# Designing a minibinder for NifW

The target is the nitrogen fixation protein NifW from Gammaproteobacteria.

Target sequence: MTHVSHGSLAKHKPSTLEHIAQLENMTEVLAYLEIDADRSFVEAHQQQLMRRFNGYLILSKADDWFSCRRALKNAYCRIQRTNTNLQTGRQACRGCTSCERR

Starting binder sequence: SSSALSRLKFIKMMAEMIKLIKEMREKMKAASGGGGEDDFDEEEERKIMKIVDKNHDKIMKKIS

A model of the two together, with the target as the first chain:
């Protein structure tokens, strides 16, 4: 019988956010969160994606793997909308049904 | 080379941003949870992104 309350003595295993803080780029973060993303787009916009992801983590109070994944997916879709085809109407990509879960 | 330095900077940047996230959450303290947070209020998003951008710039300057 495994007593999984391992928080008694040893440090808890890292939370999702703590694990993400150990990763070396947004591509690894996307892979950890299992988000299907265009690698070259991510590499070209890494800083933009990172900042938006962090903002969405604050807004959504994301703590677990699933909520962090949703936050990053939303950030990814947002920057795609901003950078893909909207030079004038940044809101026009709202109907982007893109990379919802599948 | 540049990729190794970039990775170190990324790790430091993300770690500092995670600290900011934890601090902001403690202040917002929304205990219950359970809401769906698919869309954010655009005004609230704009304010948070300003904070994030400001802190990102400060940290980038510090680790450069």
């Amino acid at each position: 019988m495994t007593h999984v309350s391992h928080g008694s003595l040893a440090k808890h295993k890292p939370s999702t956010l703590e694990h993400i803080a150990q990763l070396e780029n947004m591509t690894e973060v996307l892979a950890y969160l299992e988000i299907d993303a265009d690698r070259s787009f991510v590499e070209a916009h890494q800083q933009q994606l990172m900042r938006r992801f962090n903002g969405y983590l604050i807004l959504s109070k994301a703590d677990d793997w699933f909520s962090c994944r949703r936050a990053l997916k939303n950030a990814y879709c947002r920057i795609q909308r901003t950078n893909t085809n909207l030079q004038t109407g940044r809101q026009a990509c709202r109907g982007c049904t893109s990379c919802e879960r599948r | 080379s540049s990729s190794a330095l970039s990775r170190l900077k990324f790790i430091k940047m993300m770690a500092e941003m995670i600290k900011l996230i934890k601090e902001m959450r403690e202040k917002m303290k929304a205990a219950s949870g359970g809401g769906g947070e698919d869309d954010f209020d655009e005004e609230e998003e704009r304010k948070i992104m300003k904070i994030v951008d400001k802190n990102h710039d400060k940290i980038m300057k510090k680790i450069s």

All structures and effects described here are computed predictions that no experiment has verified.

## M14E/A15K/E44P/E45K

Binder M14 packs against target I20, A21 and M50, A15 grazes A21, and E44 rests on L59. Binder E45 salt-bridges target R52 and R78, hydrogen-bonds to Y56 and touches L59. Does this mutant gain or lose affinity?

Prediction: It loses a great deal, and no reliable complex emerges. A charge in a greasy patch, a proline in a helix and a lysine facing arginines are all plausible causes.

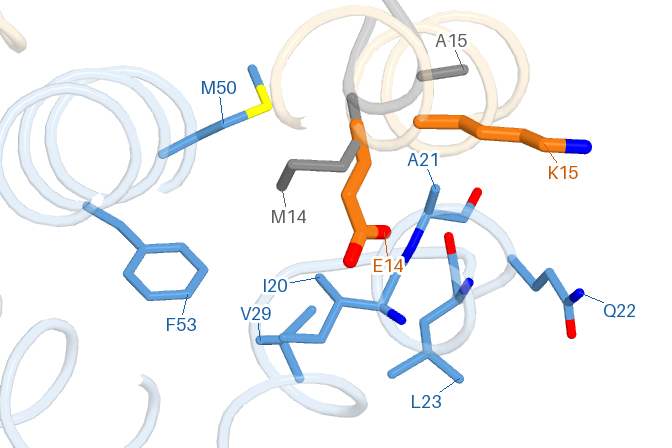
M14E and A15K laid onto the parent's pose near target I20, A21 and M50, with old side chains gray, new ones orange and target residues blue. Dashes in these pictures mark polar contacts in a single prediction; a bond that most other predictions lack is treated as absent in the text.

## M17I/E45D

Binder M17 lies against target N54, while E45 pairs with target R52 and R78. Is binding lower or higher after these mutations?

Prediction: Much lower, with no convincing pose. Aspartate keeps the charge but may be too short to reach both arginines, and branched isoleucine may fit poorly against N54.

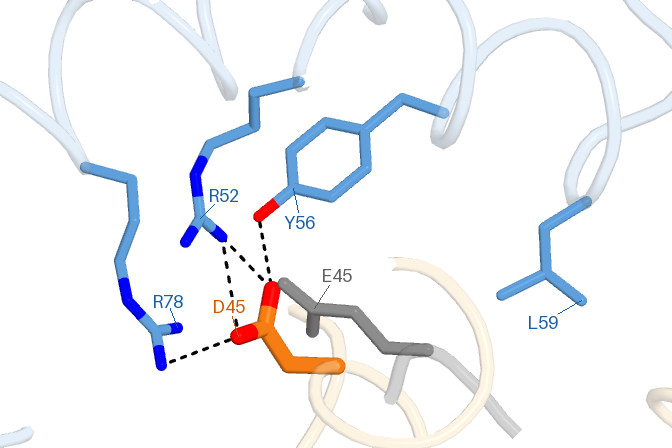
E45D beside target R52, Y56 and R78.

## I11L/M17T/V52E/H56Y

Binder I11 touches target E24, M17 touches N54, and V52 packs on R51 and N54. Binder H56 hydrogen-bonds to target Q47 and leans on R51. What do these mutations do to binding?

Prediction: They impair it severely, leaving the binder's placement uncertain. Burying glutamate at 52 or shortening residue 17 could be costly, though neither is tested alone.

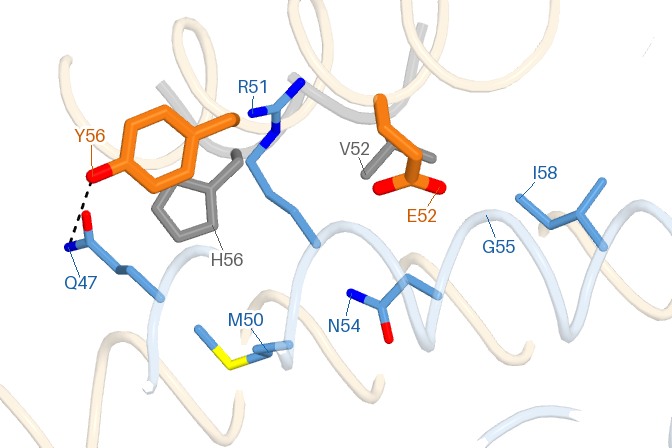
V52E and H56Y near target Q47, R51 and N54.

## I18E/M24F/E37D/E42Q

Binder I18 packs on target L17 and A21, and M24 on I58. In the binder's loop, E37 skims target L59, S60 and K61, while helical E42 has no lasting contact. Does affinity rise or fall?

Prediction: It falls sharply, and the complex is unresolved. The first helix is the likelier source, since it now presents a charge to target L17 and a rigid ring to I58.

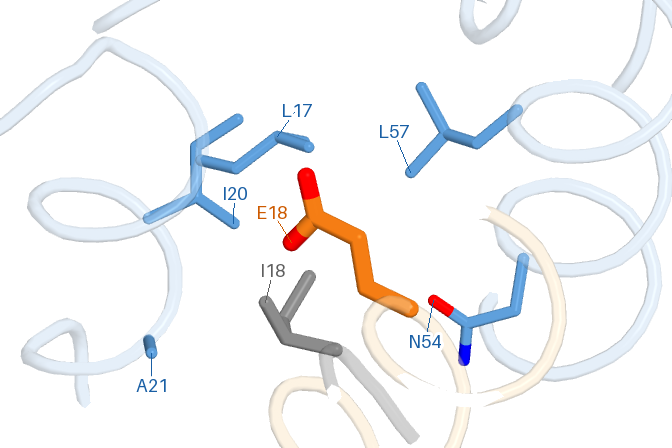
I18E laid onto the parent's pose near target L17 and A21.

## A4E/E37P/D53S/H56F

Binder A4 makes no stable contact, and E37 only brushes the target. Binder D53 salt-bridges target R51, and H56 contacts Q47 and R51. Is binding weaker or stronger?

Prediction: Neither; it is essentially the same. The salt bridge and the histidine's hydrogen bond disappear, but binder F56 packs on target M50 and R51. Binder M60 also reaches target Q47, and M17's backbone hydrogen-bonds to N54. These gains may offset the losses.

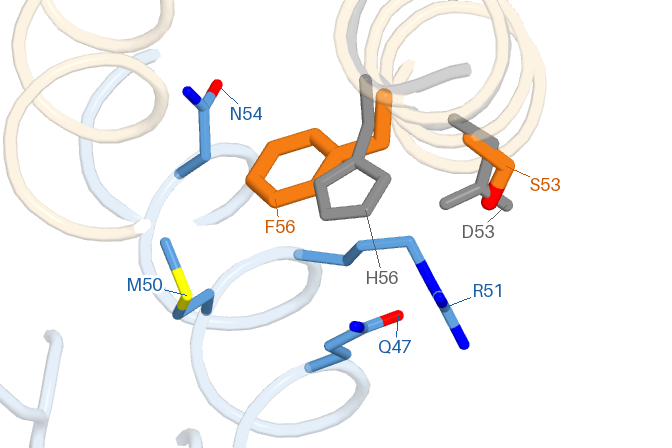
H56F and D53S near target Q47, M50 and R51.

## R7K/F10N/M49T/H56Q

Binder R7 salt-bridges target E24, and F10 nestles among L23, E24, N25, M26, Q46 and M50. Binder M49 lies along target R51 and R52, with H56 against Q47 and R51. How do these mutations affect binding?

Prediction: They greatly weaken it, and no dependable pose remains. F10N is a natural suspect, because a small polar amide cannot fill the space of an aromatic ring.

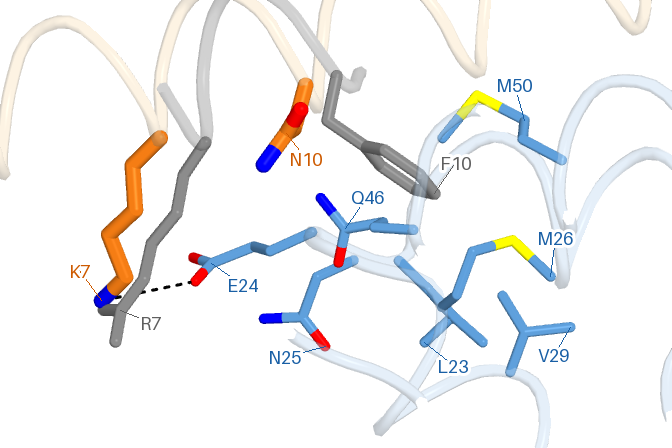
F10N and R7K near target E24, M26 and M50.

## I21N/E37D/E44Y/D53M

Binder I21 sits against target N54, L57 and I58. Binder E37 grazes the target, E44 touches its L59, and D53 pairs with its R51. Is affinity gained or lost?

Prediction: Much is lost, with no clear binding mode. The D53 salt bridge was dispensable in an earlier mutant, so placing polar asparagine against target L57 and I58 seems a likelier cause.

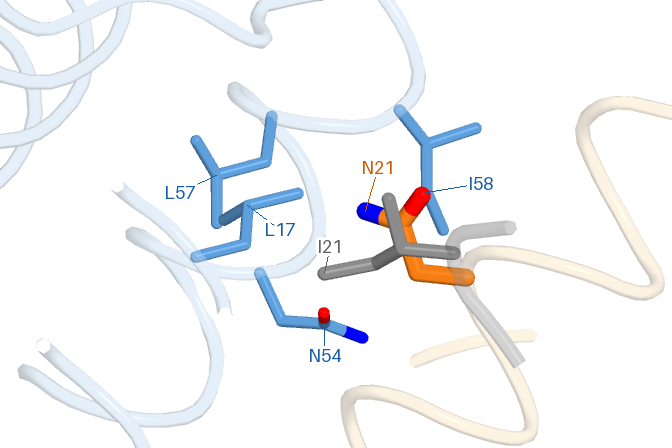
I21N beside target N54, L57 and I58.

## E42T/E45Q

Binder E42 has no steady partner, whereas E45 engages target R52, R78, Y56 and L59. Is binding lower or higher afterward?

Prediction: Lower. Binder Q45 keeps only the contact with target L59, and M49 shifts from R51 to G55. Since T42 also makes no contact, the missing charge at 45 probably explains the drop.

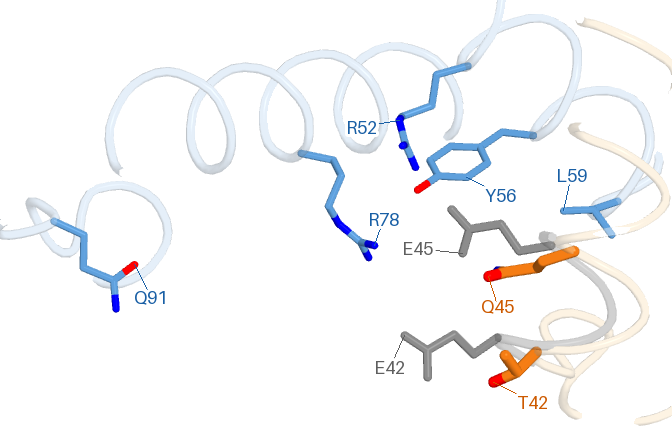
E45Q and E42T with target R52, Y56 and R78.

## M14A/A15L/K22L/F40Y

Binder M14 packs on target I20, A21 and M50, and A15 grazes A21. Binder K22 has no regular contact, and F40 rests on target L59 and S60. What happens to binding?

Prediction: It is impaired. Binder A14 hardly reaches the target, probably leaving a gap that L15's new packing on target A21 cannot make up for. Binder L22 finds no partner, and Y40 keeps only target L59.

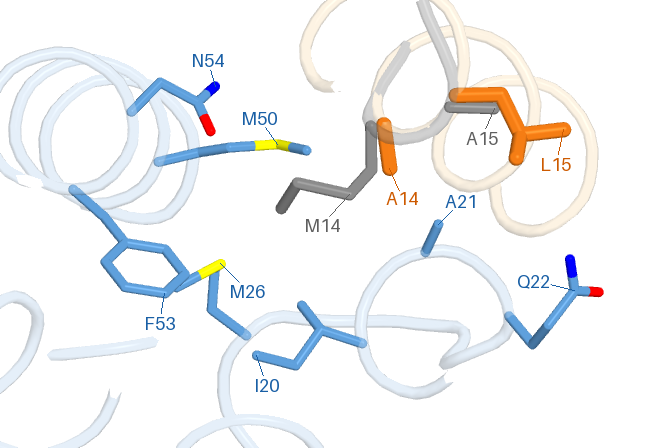
M14A and A15L near target I20, A21 and M50.

## K22Y/R25Q

Binder K22 holds no steady contact. Binder R25 hydrogen-bonds to the backbone of target L57 and A62 and packs on K61 and A62. Does the mutant gain or lose affinity?

Prediction: It gains affinity and becomes the parent sequence. Binder Y22 hydrogen-bonds to target S15 and packs on L17, which likely adds an anchor. Binder Q25 keeps both backbone bonds without putting a positive charge beside target K61. Elsewhere, binder K29 reaches target K61 and D57 pairs with R51, while M14 loses I20.

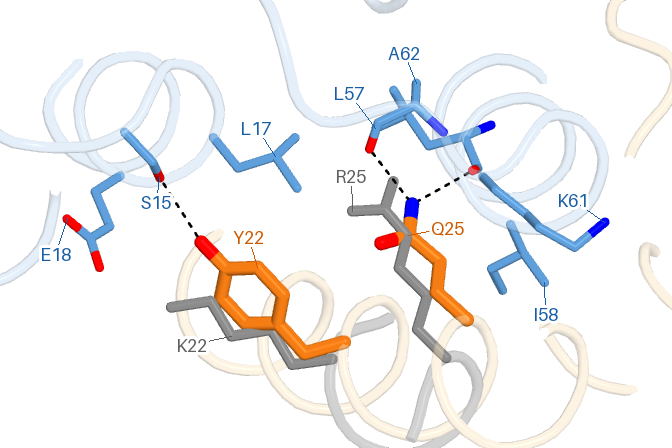
R25Q and K22Y near target S15, L17, L57, K61 and A62.

## I21V/G34L/D39N/F40Y

Binder I21 packs on target N54, L57 and I58. In the binder's loop, G34 and D39 make no stable contacts, and F40 touches target L59. Is binding lower or higher with these mutations?

Prediction: Higher, and this becomes the parent sequence. Binder V21 and Y40 keep the same partners, and L34 and N39 have none, so their contacts do not explain the gain. The helices may settle differently: binder M14, D53 and H56 gain packing on target I20, R51 and Q47 respectively, while V52 loses N54 and D57 loses R51.

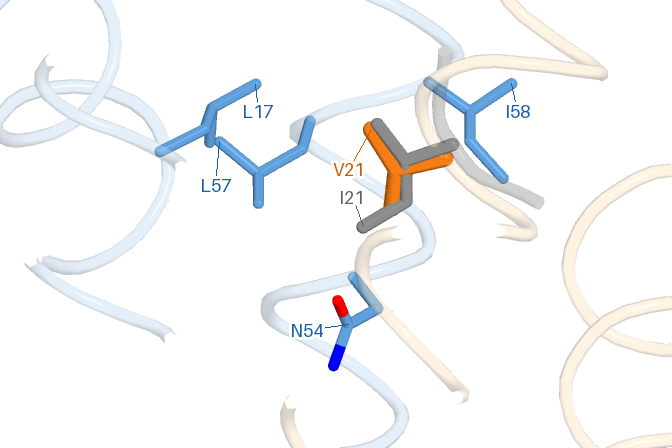
I21V against target N54, L57 and I58.

## D38Y/D53N

Binder D38 now just brushes target K61, and D53 packs and salt-bridges with target R51. What do these mutations do to binding?

Prediction: They leave it about the same and are not kept. Binder Y38 packs on target S60 and R70, and N53 trades the salt bridge for a hydrogen bond. Charge at 53 again seems optional.

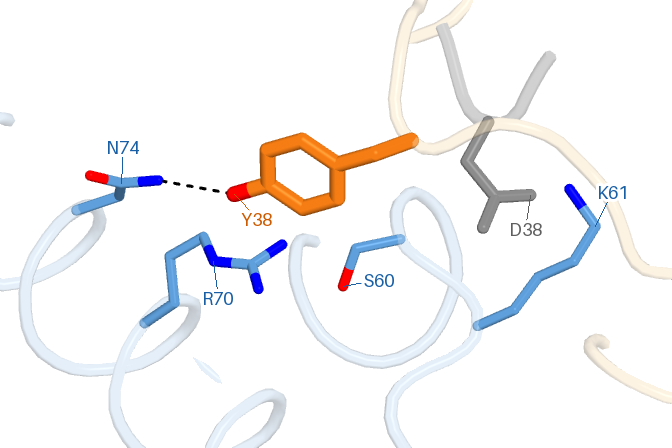
D38Y near target S60, K61 and R70.

## Y22H/I48F

Binder Y22 contacts target S15 and L17, and I48 fits against target G55, I58 and L59. Does affinity go up or down?

Prediction: Far down. Binder H22 still touches target L17 but loses the bond to S15, F48 loses G55, and D53 stops packing on R51. Phenylalanine may be too bulky where the two helices approach closely over the glycine.

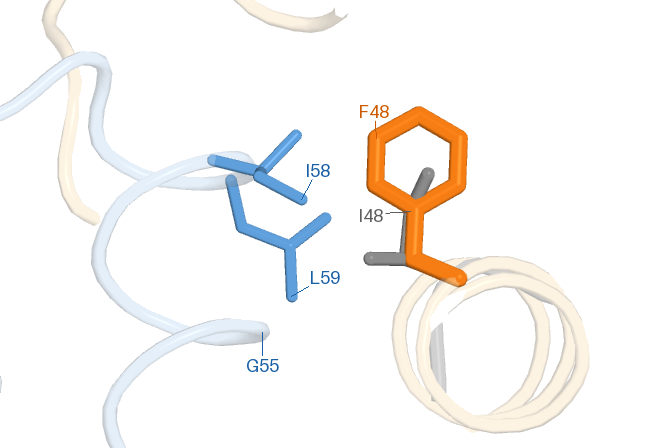
I48F beside target G55, I58 and L59.

## M17N/I18V/M24A/M60F

Binder M17, I18 and M24 pack on target N54, L17 and I58 respectively, and M60 grazes Q47. Is binding weaker or stronger?

Prediction: Weaker, despite added contacts. The old partners remain, binder N17 and H56 hydrogen-bond to target N54 and Q47, and F60, V52 and H56 gain packing. The contacts offer no clear explanation, though three smaller side chains may bury less nonpolar surface.

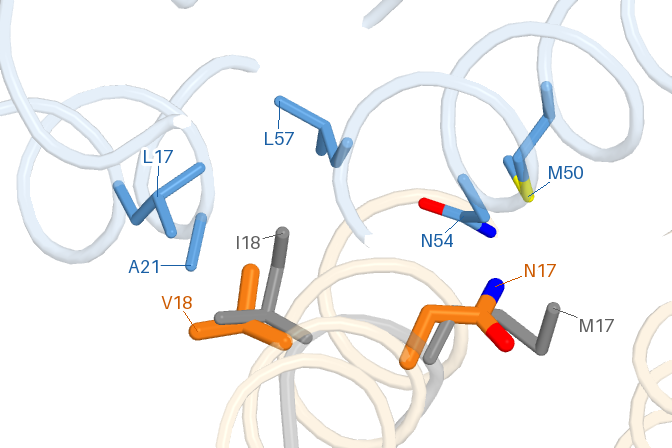
I18V and M17N near target L17 and N54.

## I11V/A15S/K29I/V52I

Binder I11 touches target E24, A15 skims A21, and V52 packs on R51. Binder K29 has no steady contact in this parent. How is binding affected?

Prediction: It is essentially unchanged, so the parent stays. Binder I52 reaches target R51, N54, G55 and I58, I29 meets K61, and M28 meets L59, while D53 loses packing on R51. These positions seem tolerant, but extra contacts need not improve a design.

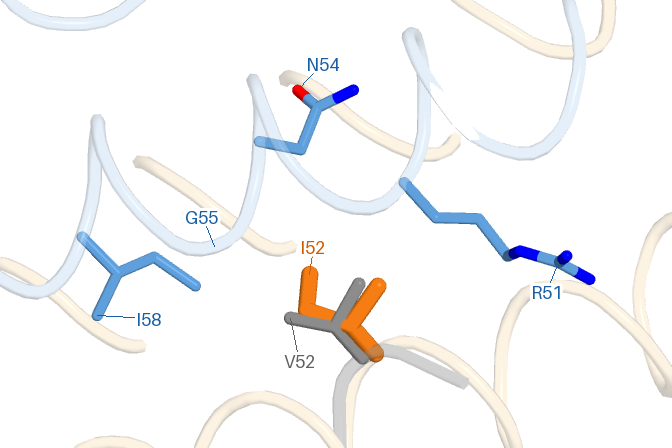
V52I among target R51, N54, G55 and I58.

## I18R/Y40H/E45Q/M49E

Binder I18 packs on target L17, Y40 on L59, and M49 on R51 and R52. Binder E45 bridges target R52 and R78. Does the mutant gain or lose affinity?

Prediction: It loses heavily, with no trustworthy pose. Two nonpolar contact residues become charged, and glutamate at 49 apparently cannot compensate for neutralizing 45.

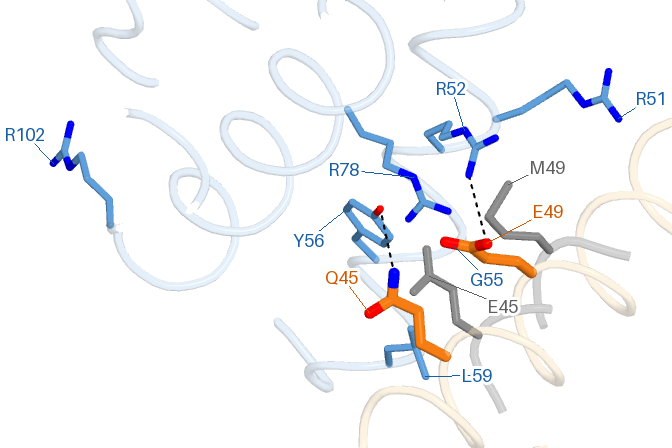
E45Q and M49E near target R51, R52 and R78.

## I18D/Y22F

Binder I18 and Y22 both pack on target L17, and Y22 hydrogen-bonds to S15. Is binding lower or higher after these mutations?

Prediction: Lower. Binder D18 touches target A21 instead, F22 has no lasting contact, and M14 loses I20. Neither mutated residue now covers target L17, suggesting that both the nonpolar side chain at 18 and the hydroxyl at 22 help hold this edge.

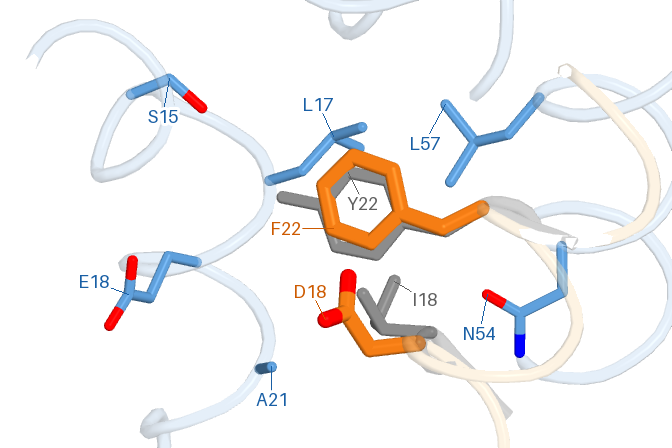
I18D and Y22F near target S15, L17 and A21.

## What NifW wants from a binder

The best design carries I21V/K22Y/R25Q/G34L/D39N/F40Y. It is predicted to bind far better than the start, with a confidently modelled interface.

Final binder sequence: SSSALSRLKFIKMMAEMIKLVYEMQEKMKAASGLGGEDNYDEEEERKIMKIVDKNHDKIMKKIS

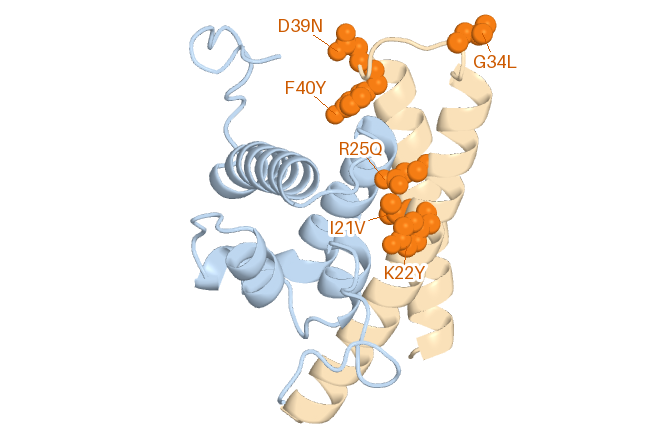
The final complex, with the target pale blue, the binder pale orange and side chains that differ from the start as orange spheres.

Most mutations were tested in groups, so individual roles are inferred. On the binder's first helix, the predictions favor a nonpolar face: F10 near target M26 and M50, M14 against I20, M50 and F53, M17 on N54, I18 on L17, valine or isoleucine at 21 against L57 and I58, and M24 on I58. They also favor tyrosine at 22 to reach target S15, together with glutamine at 25 to bond to the backbone of L57 and A62.

On the second helix, they favor glutamate at 45, with the charge and length to engage target R52 and R78. Around it, isoleucine suits 48 over target G55, methionine suits 49, and valine or isoleucine suits 52. Position 53 and the loop appear more forgiving.

The changes to avoid, according to these predictions, are making the nonpolar face charged or polar, shrinking M14, enlarging I48, replacing Y22, and shortening, neutralizing or reversing the charge of E45.